# Reading the interface of a minibinder against a Methylobacterium lysozyme inhibitor domain

The binder covered a surface built mainly of β-strands, where exposed backbone and hydrophobic side chains lay among charged residues and neighbouring loops. That surface belonged to a C-type lysozyme inhibitor domain-containing protein from Methylobacterium. All structures and outcomes here were computed rather than measured, and remain unverified predictions.

Target sequence: MRCFVLLHALTGEPGAPPPEIYVNRDLITVATPVRLERGSAYAGANTLLSFNGNALRWVVETPAEVMRAPCVVGKGGPPD

Starting binder, 67 residues: MNDKINQIEFRQNSSGKVYKYAYSKKLGKFIKVSKKPMTLEEGFERMLDLQDKYPDVVIVLIPNLED

Structure prediction before any mutation:
């Protein structure tokens, strides 16, 4: 069973609200808590997600929030 | 030498159309690999099918991507 969770990714664009992203939580290898300086392009991120070693994503959610997120995409498909 | 695909993104543009992108290790960036646009619902269905076929590939979907 695949578990796609809805998170909010930092794009590095200042001032923009973090876009939504659907990721497969089963493929996250490490969820690292982070605290970045306010001037950083990824300020506001609370987690750096690592996948298969080479894929990285900065997300607003804390590691606990990532791990508790409901699986929102599966056989029923996501709401529009 | 052919790139091995290990990362796929389904990206919805500002017009609501979804395209599939694959990461090219050779080029160091994501490259659009689908020609025909998808609806968001189609994008999710294709993402799930593709993840089922390739369990170890990192696949994400980005709705409402700013451009």
């Amino acid at each position: 069973m695949r578990c796609f969770v809805l998170l909010h990714a930092l794009t590095g664009e200042p001032g923009a609200p973090p876009p939504e992203i659907y990721v497969n939580r089963d493929l996250i290898t490490v969820a690292t808590p982070v605290r970045l300086e306010r001037g950083s392009a990824y300020a506001g991120a609370n987690t750096l997600l690592s996948f298969n070693g080479n894929a990285l994503r900065w997300v607003v959610e804390t590691p606990a929030e990532v791990m508790r997120a409901p699986c929102v995409v599966g056989k029923g498909g996501p709401p529009d | 030498m052919n790139d091995k695909i290990n990362q796929i993104e389904f990206r919805q543009n500002s017009s609501g159309k979804v395209y599939k992108y694959a990461y090219s290790k050779k080029l160091g960036k994501f490259i659009k690999v689908s020609k025909k646009p998808m609806t968001l619902e189609e994008g999710f269905e294709r993402m799930l099918d593709l993840q089922d076929k390739y369990p170890d590939v990192v696949i994400v979907l980005i709705p409402n991507l700013e451009d």

The binder's fourth strand ran alongside target residues E20 to V23, its helix lay over target F4, Y22 and V73, and its first strand reached target A55 and R57. Each mutant was made from the best design so far, called the current lead, and compared with it.

## 1. V to S at position 60

Binder V60, in the fourth strand, rested against target I21 and V23. With serine in its place, predicted affinity held steady, and the current lead stayed. S60 still touched I21 but no longer reached V23, suggesting that this hydrophobic contact was dispensable.

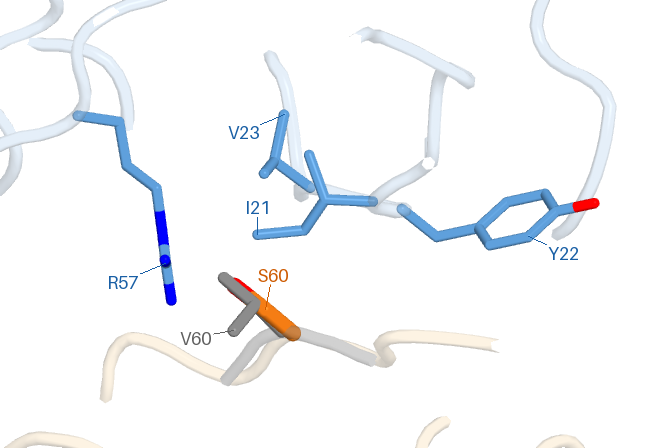
V to S at position 60, with the old side chain in gray, the new one in orange and target I21, Y22, V23 and R57 in blue. These views use one predicted model apiece and draw its polar contacts as dashes; the description keeps to bonds found in a majority of the models.

## 2. E to N at position 45

Binder E45, on the helix, had no lasting contact with the target. Given asparagine, the binder was predicted to bind as before, and the substitution was not kept. N45 found no partner either, which probably explained why removing the charge mattered little.

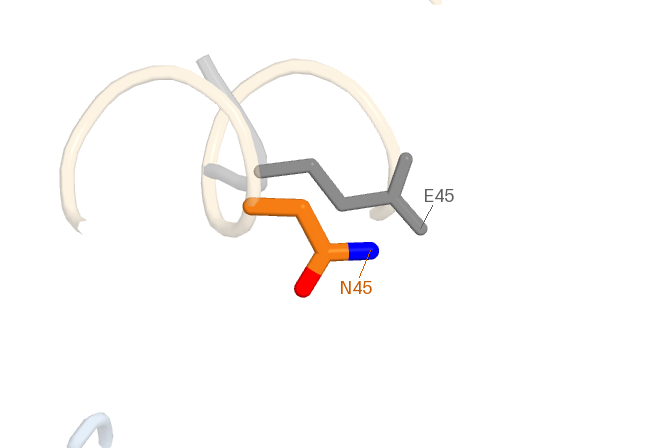
E to N at position 45, with no target residue near enough to be drawn.

## 3. L to T at position 48

Binder L48 extended from the helix onto target F4, V73 and G74. The threonine mutant was modelled as associating about as readily as the current lead, and was set aside. The smaller, more polar T48 kept none of those contacts, so the contacts alone did not explain the tolerance.

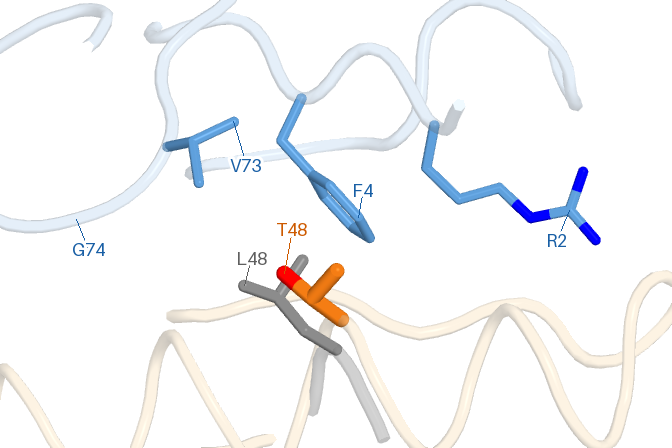
L to T at position 48, near target R2, F4, V73 and G74.

## 4. P to L at position 63

Binder P63, in the fourth strand, lay against target E20 and Y22. Leucine enhanced predicted binding, and this mutant became the current lead.

L63 retained both contacts and added a backbone-to-backbone hydrogen bond with E20, while binder I62 gained contact with target P19. Proline lacks the amide hydrogen that strands use to pair, so replacing it probably extended the pairing, with leucine maintaining cover over Y22.

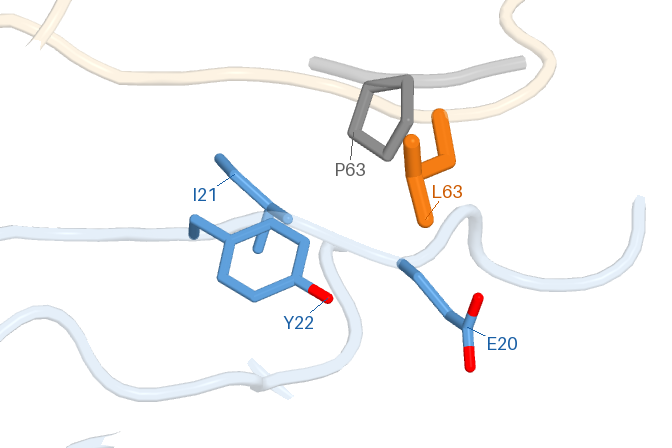
P to L at position 63, beside target E20, I21 and Y22.

## 5. P to T at position 55 and L to W at position 63

Binder P55, in a loop, grazed target L27, while L63 contacted target E20 and Y22. This mutant was expected to bind far more weakly than the current lead, and was dropped.

T55 still only grazed L27. W63 kept leucine's contacts, including the backbone bond, and reached target P78; binder F44 and M47 gained target V72 and Y22, respectively. These added contacts did not explain the loss. Tryptophan's bulk or a loosened loop may have contributed, but neither substitution was tested alone.

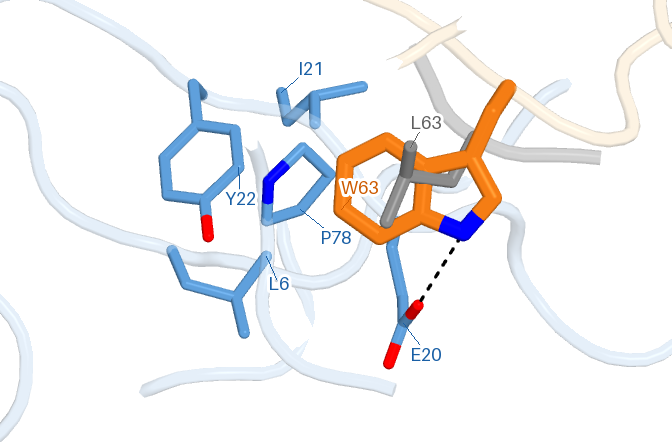
L to W at position 63, among target L6, E20, I21, Y22 and P78.

## 6. D to K at position 52

Binder D52, on the helix, formed a salt bridge with target R2. When the binder carried lysine instead, its computed affinity stayed about level, and the current lead remained. K52 had no stable target contact. The bridge apparently contributed little, as is common for ion pairs exposed to water.

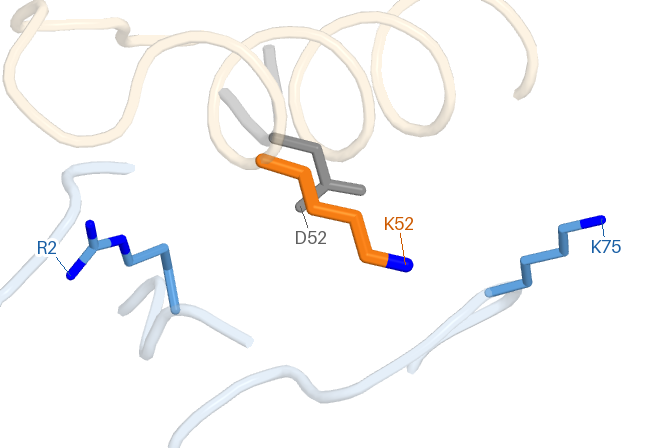
D to K at position 52, near target R2 and K75.

## 7. M to R at position 47 and L to K at position 61

Binder M47, on the helix, touched target F4, and strand residue L61 both leaned on target Y22 and paired with its backbone. With the two substitutions, the binder was predicted to bind far less readily, and the mutant was discarded.

No reliable bound arrangement emerged, so new contacts could not be read. Placing positive charges against hydrophobic surface was plausibly costly, although the blame could not be assigned to either position.

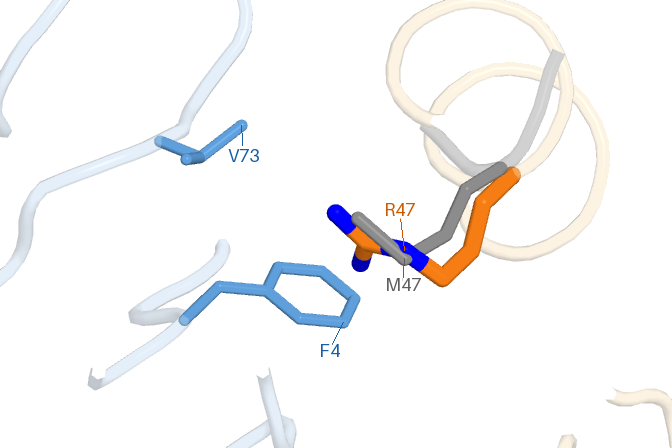
M to R at position 47, laid onto the earlier design's pose, with target F4 and V73.

## 8. V to P at position 57 and L to N at position 63

Binder loop residue V57 brushed target L27, and L63 lay against target E20 and Y22. In the model, this mutant associated less readily than the current lead, and it was not kept.

P57 still brushed L27. N63 preserved the backbone bond and added another hydrogen bond to E20, but lost Y22. A polar contact may have been a poor exchange for covering an aromatic ring, or proline may have strained the loop.

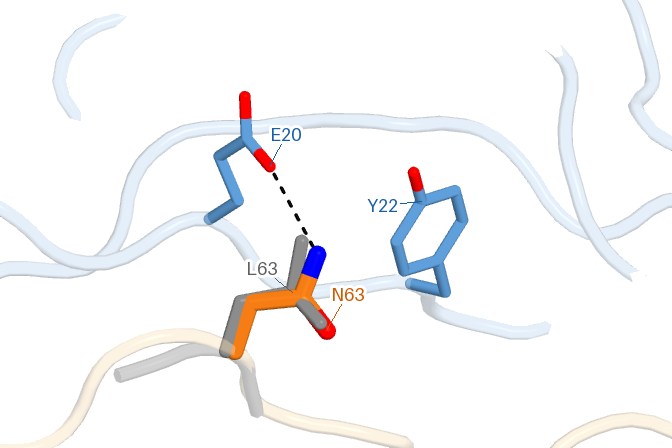
L to N at position 63, beside target E20 and Y22.

## 9. D to E at position 52

This substitution lengthened the acidic binder side chain that paired with target R2. Predicted binding was essentially unaffected, so aspartate stayed. E52 made no persistent contact, while binder F44 picked up target V72. As with lysine, losing the salt bridge appeared to cost little.

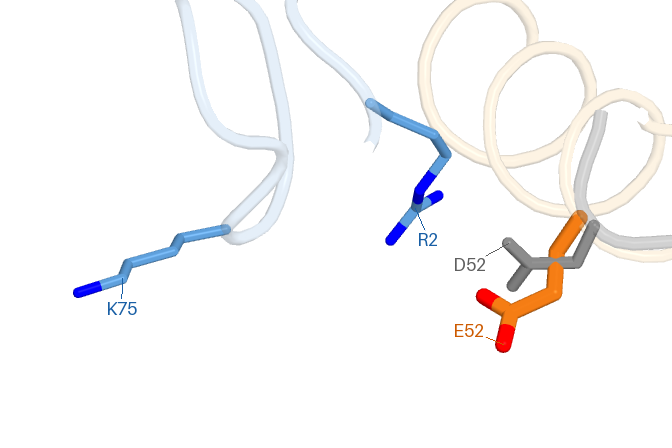
D to E at position 52, near target R2 and K75.

## 10. V to W at position 57

Binder V57 made only glancing contact with target L27. The tryptophan mutant was expected to bind on par with the current lead, and was not adopted. W57 remained marginal to the interface, which probably allowed its bulk. Elsewhere, binder I5, L40 and F44 gained target N52, P78 and V72, respectively, without evident benefit.

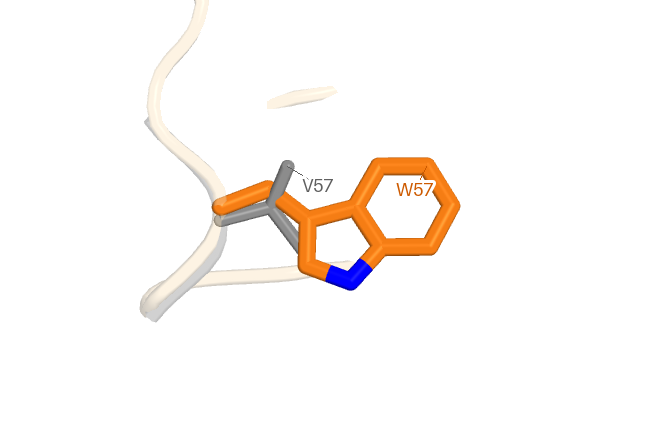
V to W at position 57, with no target residue close enough to appear.

## 11. L to I at position 63

Binder L63 paired with the backbone of target E20 and covered Y22. With isoleucine there, predicted affinity held steady, and leucine was retained.

I63 made the same contacts, suggesting that either branched hydrophobic shape suited the site. Binder L40 and F44 gained target P78, F44 also reached V72, and binder D52 lost its hold on target R2.

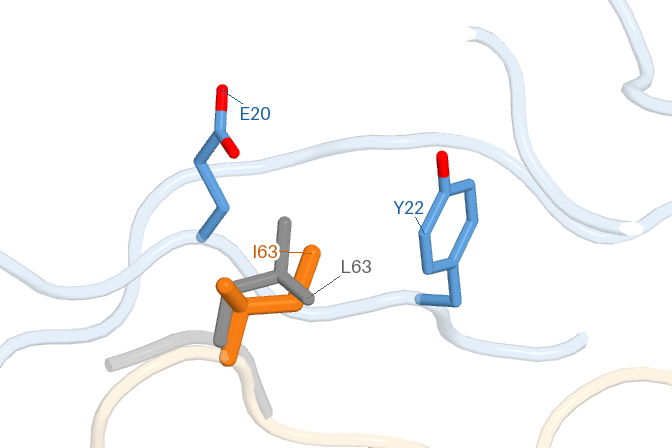
L to I at position 63, beside target E20 and Y22.

## 12. M to Y at position 47 and L to Y at position 63

Binder M47 sat against target F4, and L63 against target E20 and Y22. Bearing both tyrosines, the binder was predicted to bind far less readily, and the current lead stood.

The mutant could not be placed on the target with confidence. Rigid rings may have crowded sites that had accommodated slimmer side chains, but their separate effects were unknown.

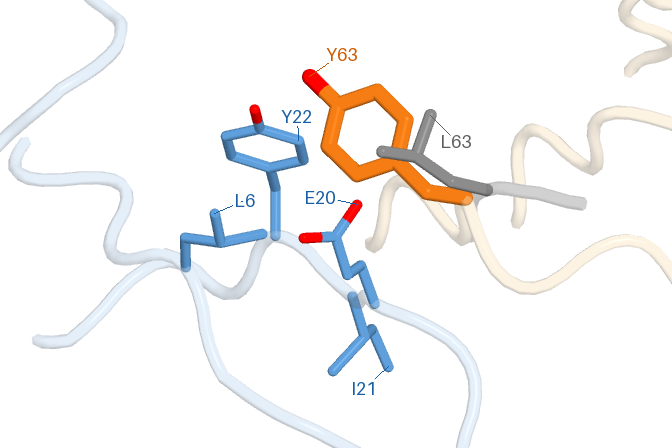
L to Y at position 63, laid onto the earlier design's pose, with target L6, E20, I21 and Y22.

## 13. P to L at position 55

Binder P55 scarcely reached target L27. The leucine mutant was computed to associate about as readily as the current lead, and was not carried forward. L55 lay against target R2, and binder F44 gained target V72. Proline therefore seemed inessential at this loop position.

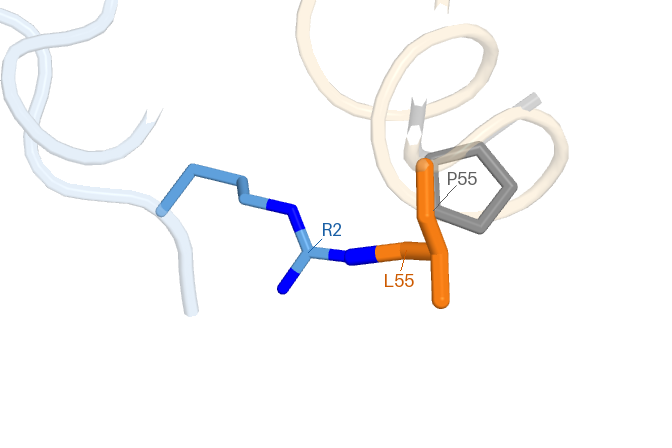
P to L at position 55, near target R2.

## 14. E to R at position 41 and E to N at position 45

Neither of these glutamates on the binder's helix had a steady partner on the target. Predicted binding was greatly enhanced by the pair of substitutions, and the mutant became the current lead.

R41 hydrogen-bonded to the backbone of target K75 and G77 and rested on P79, while N45 touched K75. Binder L40 and F44 also reached P79, and F44 gained target V72. The helix had thus engaged more of the target's C-terminal loop.

Arginine's long reach and several hydrogen-bond donors probably suited the exposed carbonyls of this glycine-rich stretch. N45 alone had changed little in mutant 2, hinting at a role for R41, but R41 was never tested alone and the two may have cooperated.

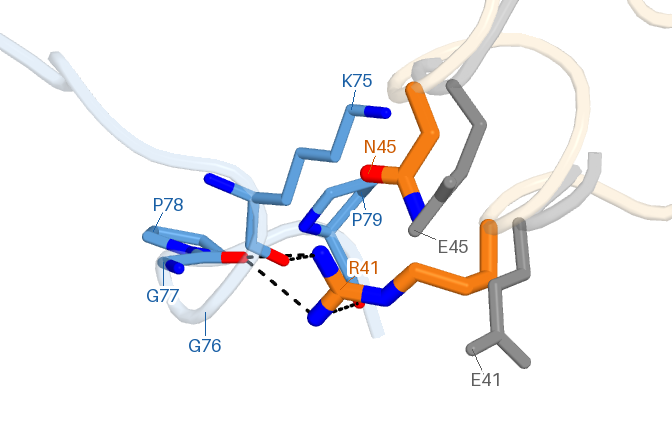
E to R at position 41 and E to N at position 45, with target K75, G76, G77, P78 and P79.

## 15. Q to M at position 7

Binder Q7, in the first strand, touched target A55. The methionine mutant was expected to match the current lead in binding, and was not kept. M7 touched A55 too, so glutamine's amide seemed unnecessary. A close approach between like charges, binder E66 and target E13, disappeared without clear benefit.

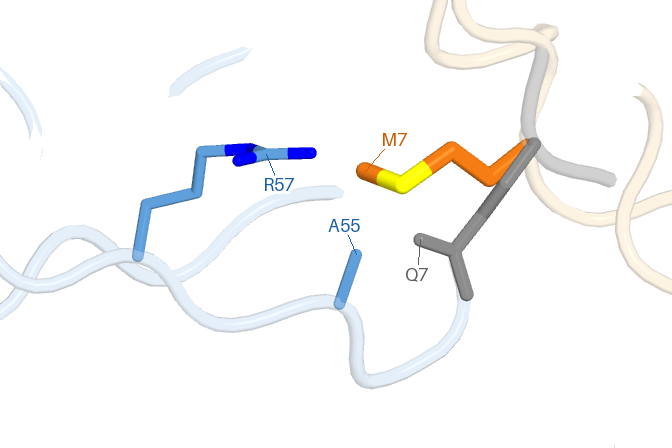
Q to M at position 7, near target A55 and R57.

## 16. V to W at position 58

In the current lead, binder V58 of the fourth strand contacted target F51 and A55. When the binder carried tryptophan, its modelled affinity hardly moved, and valine stayed.

W58 spread across target V23, L27, I28, F51 and L56. Binder I5 gained target F51, N54 and L56, while binder Q7 lost A55. The region apparently rearranged to fit the ring, perhaps at a cost that offset the wider contact.

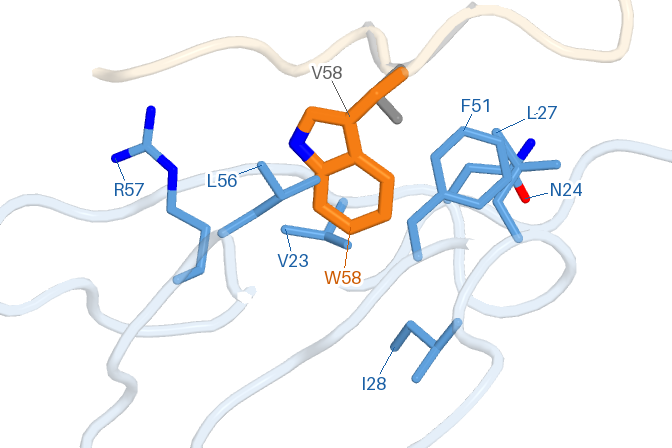
V to W at position 58, among target V23, N24, L27, I28, F51, L56 and R57.

## 17. Q to T at position 51 and L to K at position 63

Binder Q51, on the helix, touched target R2 and F4 and hydrogen-bonded to N24; binder L63 contacted target E20 and Y22. With both substitutions, the binder was predicted to bind as before, and neither was adopted.

T51 kept R2 and F4 but lost the bond to N24. K63 kept the backbone pairing, gave up Y22 and formed a salt bridge with E20, which may have compensated.

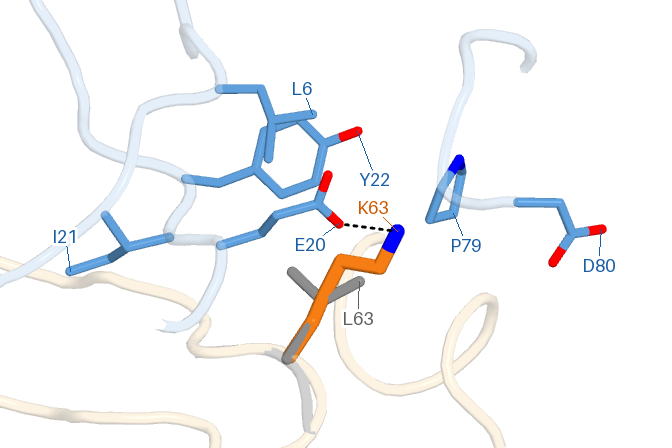
L to K at position 63, with target L6, E20, I21, Y22, P79 and D80.

## 18. D to Y at position 56 and L to K at position 63

Binder loop residue D56 lightly touched target N52, while L63 lay on target E20 and Y22. This mutant was modelled as associating about as readily as the current lead, which was retained.

Y56 only skimmed target L27 and N52. K63 again preserved the backbone bond and traded Y22 for a salt bridge with E20, consistent with a roughly even exchange.

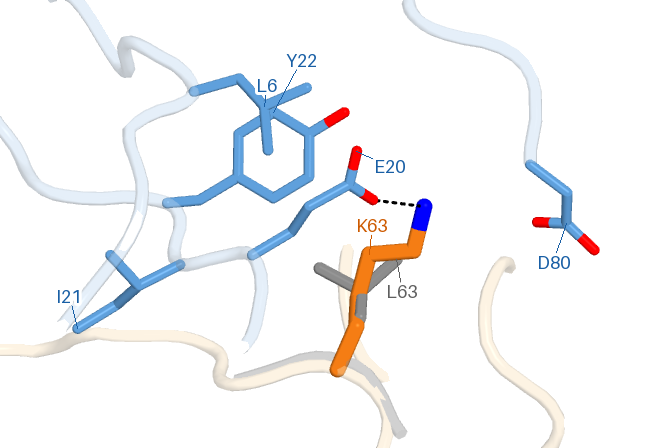
L to K at position 63, with target L6, E20, I21, Y22 and D80.

## The final design and what the target wanted

Mutant 14 was the best design, with a confidently modelled interface and far better predicted binding than the start. It carried P to L at position 63, E to R at position 41 and E to N at position 45.

Final sequence: MNDKINQIEFRQNSSGKVYKYAYSKKLGKFIKVSKKPMTLREGFNRMLDLQDKYPDVVIVLILNLED

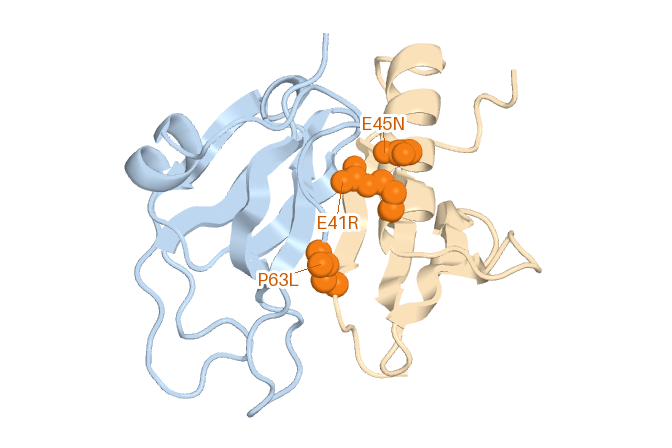
The final complex, with the target in pale blue, the binder in pale orange and side chains that differ from the start as orange spheres.

The predictions favored a binder strand paired with the backbone of target Y22 and E20 through positions 61 and 63. Position 63 was best served by a free backbone amide and a moderate hydrophobic side chain, leucine or isoleucine, although lysine bridging to E20 was tolerated in double mutants.

They also favored a helix that held the target's C-terminal loop, with arginine at 41 bonding to its backbone, asparagine at 45 beside target K75, and hydrophobic L40 and F44 on target P79. Binder D49 formed a salt bridge with K75 as well, though its value was untested. In the centre, binder M47 and L61 supplied nonpolar cover for target F4 and Y22.

The predictions argued against proline at 63 and against charging 47 and 61 together. Large aromatics or asparagine at 63, and tyrosine at 47, also looked risky, though each was seen only alongside another substitution. Changes at 7, 48, 52, 58 and 60 made little difference, and extra contacts alone were no guarantee of better predicted binding.